# Reading a nanobody interface on an NTF2 family protein

The surface this nanobody covers combines a helix, an exposed β-strand edge and a neighbouring patch of strand and loop. It belongs to a nuclear transport factor 2 (NTF2) family protein from Hymenobacter.

Target sequence: MSTSYAFDTRQLVKQYLHALMARDVPALLACFADTVDWDIPGAQELAPWLGPRRTRNEIEEFYAQLFQQTEPVTAQLDYLLVDGPVAVVTGSFSTIMTRTGRLFSSRLCMQIVFEADKITHYRLLEDTLALARALEARPATSDRLEM

Starting nanobody: EVQLQASGGGLVQAGGSLRLSCAASGRTFSDYLMAWFRQAPGKEREFVTAISGDGRTRSYTDSVKGRFTISRDNAKNTVYLEMNSLKPEDTAVYYCATRKQYWSDDGLLNLELGYWGQGTQVTVSS

Structures and binding changes alike are computed predictions, and none is measured. Numbering runs sequentially along each chain, without an antibody scheme. Replacements are always in the binder, and each trial is compared with the template, the best design so far.

At the start, the binder's CDR3 lies along target residues 72–80, with its W103 against the helix at target L17, H18 and M21. CDR2 reaches target E71, I96, T98 and G101.

## The strand edge and the CDR2 patch

Is L109N, in CDR3, bad news for predicted binding? Yes, it is. The leucine packs against target M21 and L77 and makes a backbone hydrogen bond with L77. Asparagine keeps only M21, and binder W103 and L108 also lose some packing. A smaller, polar side chain probably supports the loop poorly on this greasy surface.

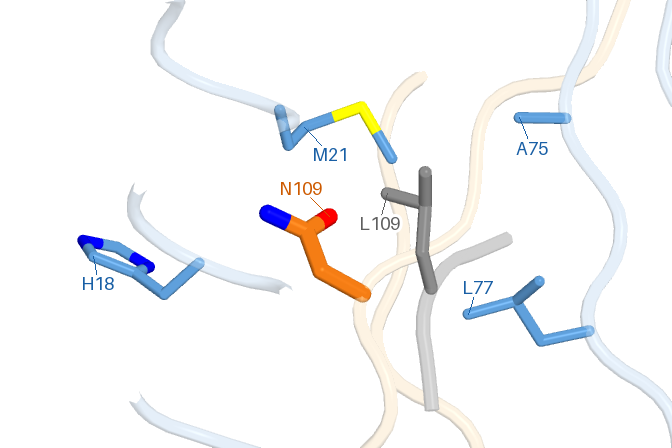
L109N near target H18, M21, A75 and L77, with the old side chain gray, the new one orange and target residues blue. These views use one predicted model apiece and draw its polar contacts as dashes; only those that persist from model to model count as bonds in the text.

Would S59A, in CDR2, be expected to raise or lower binding? Raise it, most likely, so it enters the template. Alanine gives up serine's hydrogen bond to the backbone of target G101 but still packs on I96 and G101. The adjoining framework engages: binder Y60 bonds backbone to backbone with target G101, binder D62 forms a salt bridge with target R102, and binder F47 meets target L103. Removing the hydroxyl may let this face settle closer.

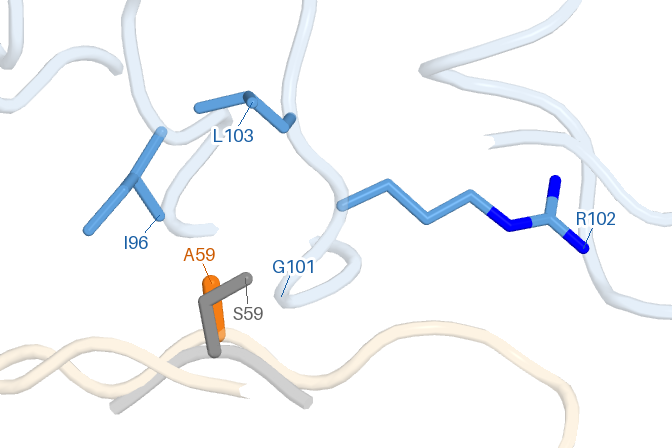
S59A beside target I96, G101, R102 and L103.

Is L111M, in CDR3, a neutral change for modelled binding? Yes, about neutral, and the template stays. Methionine trades target V73 for M21 and P72, while keeping T74, A75 and the backbone bond to A75. One flexible hydrophobic side chain apparently substitutes for another.

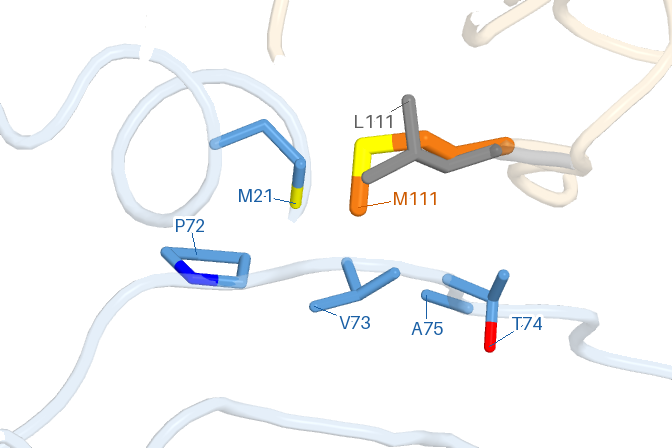
L111M among target M21, P72, V73, T74 and A75.

Say we introduce A59L with N110S in CDR3: a predicted gain, loss or no real change? A loss. Serine gains a hydrogen bond to target Q76, which asparagine only grazes. Leucine keeps target I96 but loses G101, and binder F47 leaves target L103. Extra bulk at 59 may push this face away, although neither replacement is tested alone.

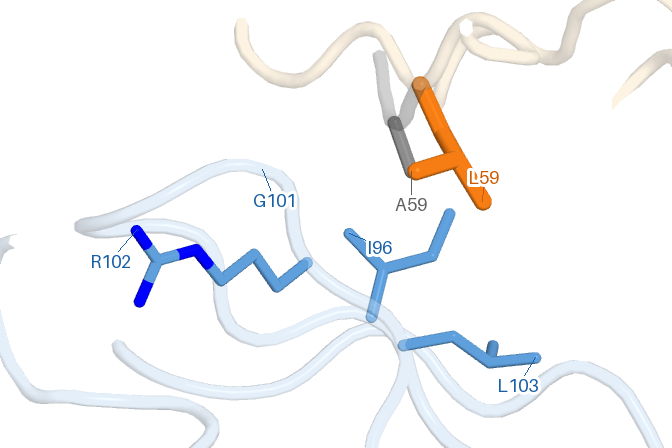
A59L beside target I96, G101, R102 and L103.

## The rim and the CDR3 core

What is the call on Y32N in CDR1 with R58T in CDR2: keep, cut or indifferent? Keep; predicted binding improves, and both join the template. Position 32 has no stable target contact before or after, and 58 only brushes target I96 and G101. The backbone bond to target L77 from binder L109 disappears, while binder N110 gains a hydrogen bond to L77. These contacts do not explain the improvement.

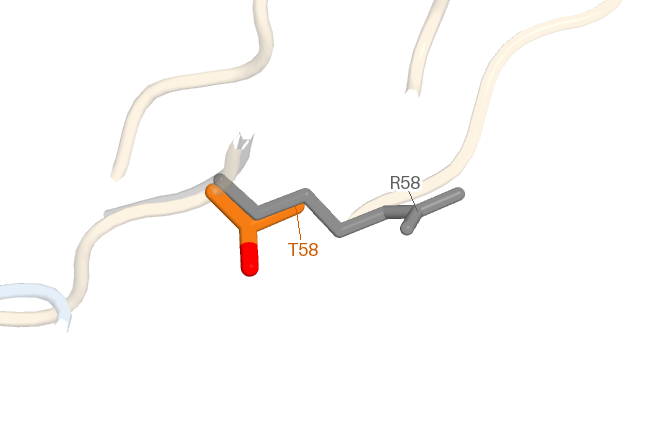
R58T, with no target residue close enough to be drawn.

Are L109Y and L113F, both in CDR3, bad news for modelled binding? No, they are good news, and both are carried forward. Tyrosine keeps target M21, adds A75 and restores the backbone bond to L77. Phenylalanine covers target V73 and T74, as leucine does. Binder W103 packs more fully on the helix, while binder R99 exchanges its salt bridge with target E71 for a bond to the V73 backbone. The rings plausibly fill this surface better, but the credit belongs to the pair.

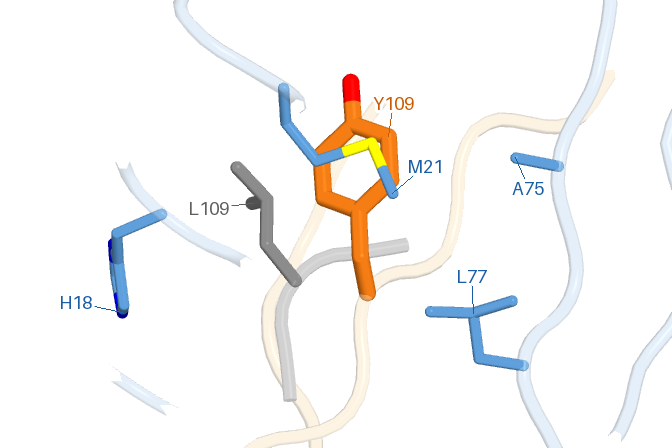
L109Y near target H18, M21, A75 and L77.

Would L33G in CDR1 with Y109N be expected to raise or lower binding? Lower it sharply, so the template stands. Leucine packs on target V73, and tyrosine on M21 and A75. The variant has no reliably predicted pose, so its contacts cannot be read. Stripping hydrophobic bulk from both sites is a plausible cause, consistent with L109N.

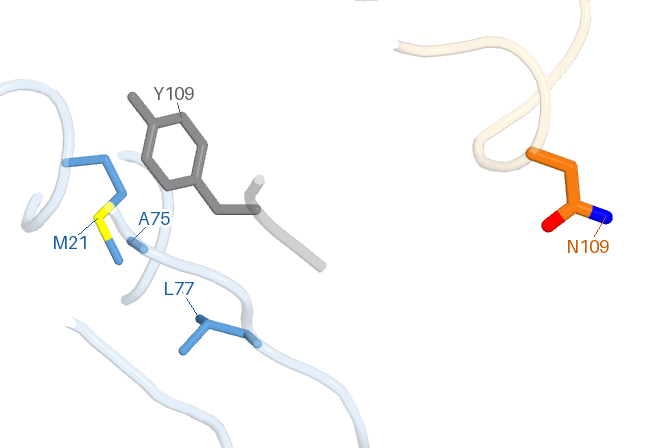
Y109N with target M21, A75 and L77, shown by laying the variant onto the template's pose.

Is R99V with Y109S, both in CDR3, neutral for predicted binding? No, it is detrimental. Valine cannot make arginine's hydrogen bonds to the backbone of target P72 and V73. Serine keeps target M21 but loses A75 and the L77 backbone bond, and binder W103 comes off the helix. Either replacement could be responsible.

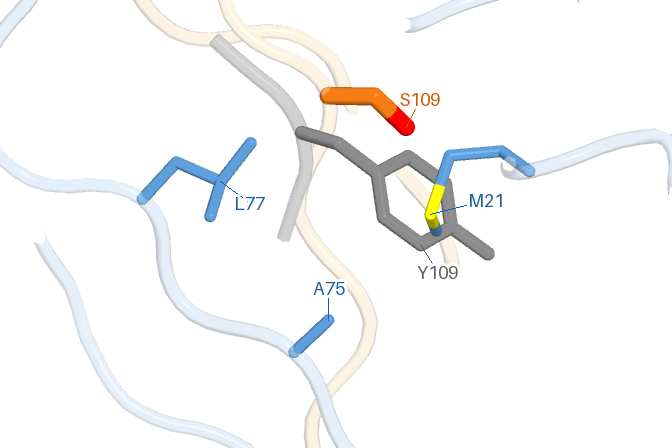
Y109S near target M21, A75 and L77.

## Along the CDR3 loop

Say we put G107R and F113V into CDR3: does the prediction show a gain, loss or no real change? A large loss. Glycine lies lightly against target K14 and L17, whereas arginine forms a salt bridge with target D78. Valine barely reaches target V73 and T74, which phenylalanine covers. The new charge pair evidently cannot offset the cost, which may come from lost packing or from losing glycine's backbone freedom.

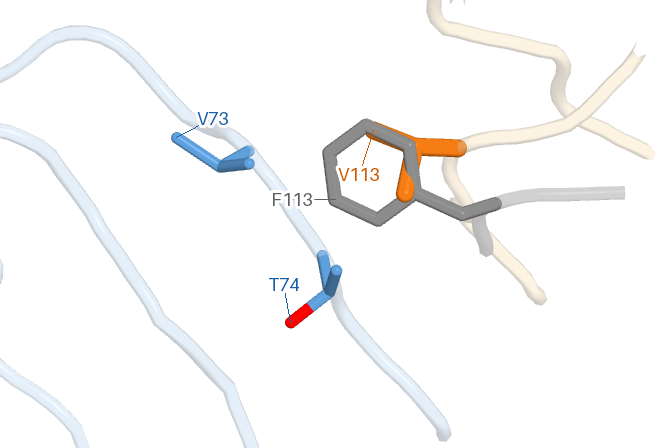
F113V beside target V73 and T74.

Keep, cut or indifferent on D106K? Indifferent; computed binding is about flat, and aspartate stays. It skims target R10 and K14, while lysine skims only K14. Reversing a charge beside basic residues might seem costly, but such glancing contact probably contributes little.

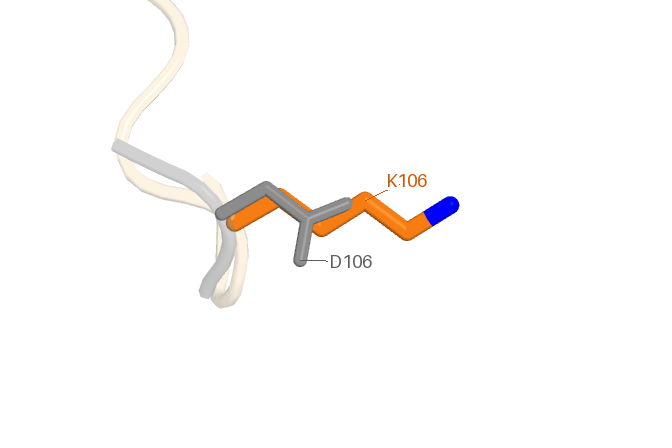
D106K, with no target residue close enough to be drawn.

Is N110P bad news for predicted binding? Yes, very bad. Asparagine only brushes target A75, Q76 and L77, and proline only A75, yet binder W103 loses its packing on target L17, H18 and M21. Proline restricts the backbone and lacks an amide hydrogen, so it probably distorts the loop between the strand-pairing residues 109 and 111.

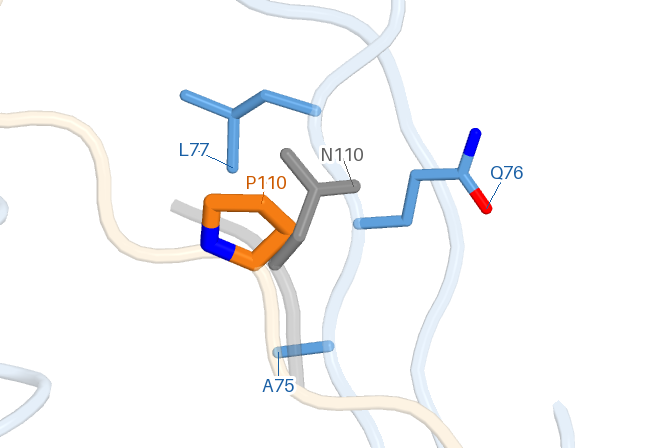
N110P beside target A75, Q76 and L77.

Would L108W with E112H be expected to raise or lower binding? Lower it, most likely. Leucine spans target L77, D78, Y79 and L80, whereas tryptophan holds only L77 and L80. Position 112 hardly meets target T74 and Q76 in either form. A poorly fitting indole is the likelier explanation, though the pair leaves this unproven.

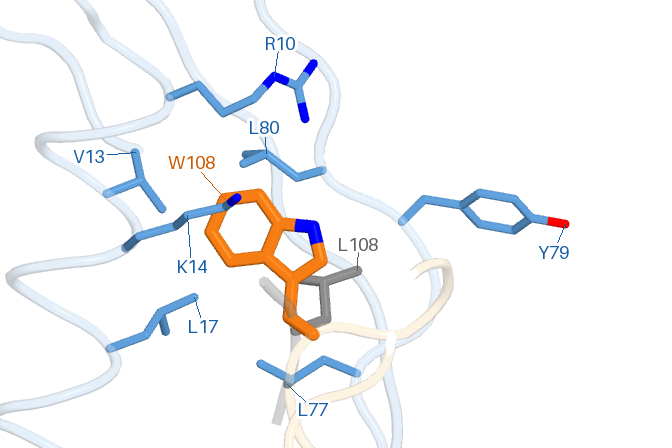
L108W among target R10, V13, K14, L17, L77, Y79 and L80.

## The strand edge and its CDR2 flank

Is A59W with L111W neutral for modelled binding? No, it is harmful. Tryptophan at 59 adds target R102 and L103 to alanine's I96 contact, but binder Y60, D62 and K65 lose their polar links to target G101, R102 and T100. At 111, tryptophan keeps the backbone bond to target A75, trades V73 and T74 for P72, and loses the bond to Q76. Bulk at either site may displace useful contacts.

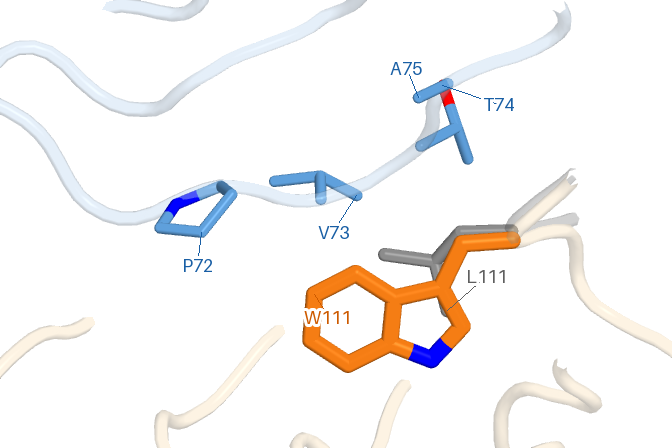
L111W beside target P72, V73, T74 and A75.

Say we introduce N110H: a predicted gain, loss or no real change? No real change, so asparagine remains. Histidine makes the same faint contacts with target A75, Q76 and L77. This supports the inference that proline's trouble lies in the backbone.

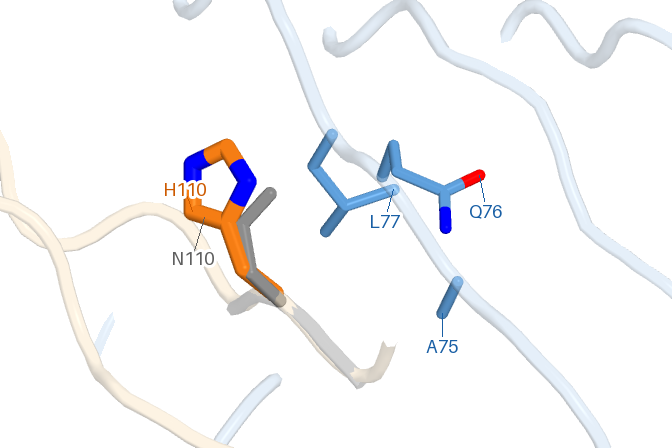
N110H beside target A75, Q76 and L77.

What is the call on S52R in CDR2 with L111V: keep, cut or indifferent? Cut; predicted binding worsens. Arginine retains serine's packing on target E71, adding a salt bridge there and a hydrogen bond to the P72 backbone. Valine keeps target T74 and the A75 backbone bond but loses V73 and the bond to Q76. Its shorter, branched side chain may fit less well, although the two effects cannot be separated.

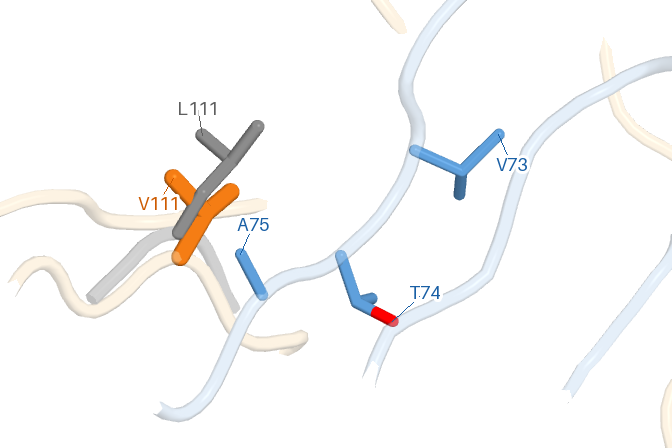
L111V beside target V73, T74 and A75.

## What this target wants

The best design carries Y32N, R58T, S59A, L109Y and L113F. It is predicted to bind far better than the start, with a confidently modelled interface.

Final nanobody: EVQLQASGGGLVQAGGSLRLSCAASGRTFSDNLMAWFRQAPGKEREFVTAISGDGRTTAYTDSVKGRFTISRDNAKNTVYLEMNSLKPEDTAVYYCATRKQYWSDDGLYNLEFGYWGQGTQVTVSS

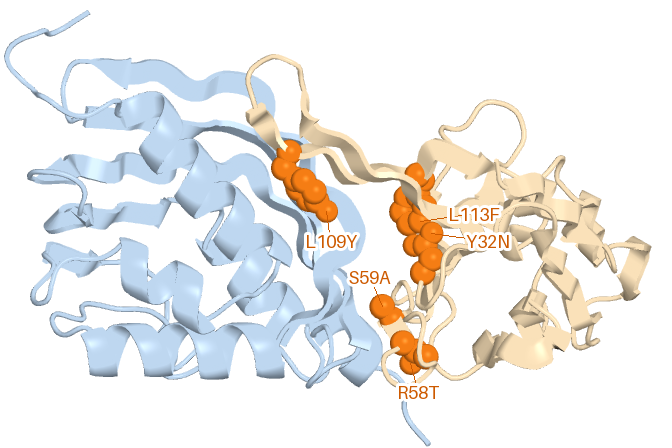
The final complex, with the target pale blue, the binder pale orange and side chains that differ from the start as orange spheres.

The predictions favor a CDR3 that pairs its backbone with target A75 and L77 and covers the surrounding surface with hydrophobic side chains. In the binder, that means leucine at 108, tyrosine at 109, leucine or methionine at 111 and phenylalanine at 113. Binder W103 rests on the target helix, binder R99 bonds to the backbone of target P72 and V73, and binder L33 covers V73.

At target I96, the predictions favor a small alanine at binder 59, leaving binder Y60, D62 and K65 to engage target residues 100–102. Binder 106 tolerates a charge reversal, and 110 accepts histidine.

They argue against proline at 110 and small polar residues at 109. With less certainty, because these come from paired replacements, they also disfavor bulk at 59, tryptophan at 108 or 111, valine at 99, 111 or 113, and counting on a new salt bridge to make up for lost packing.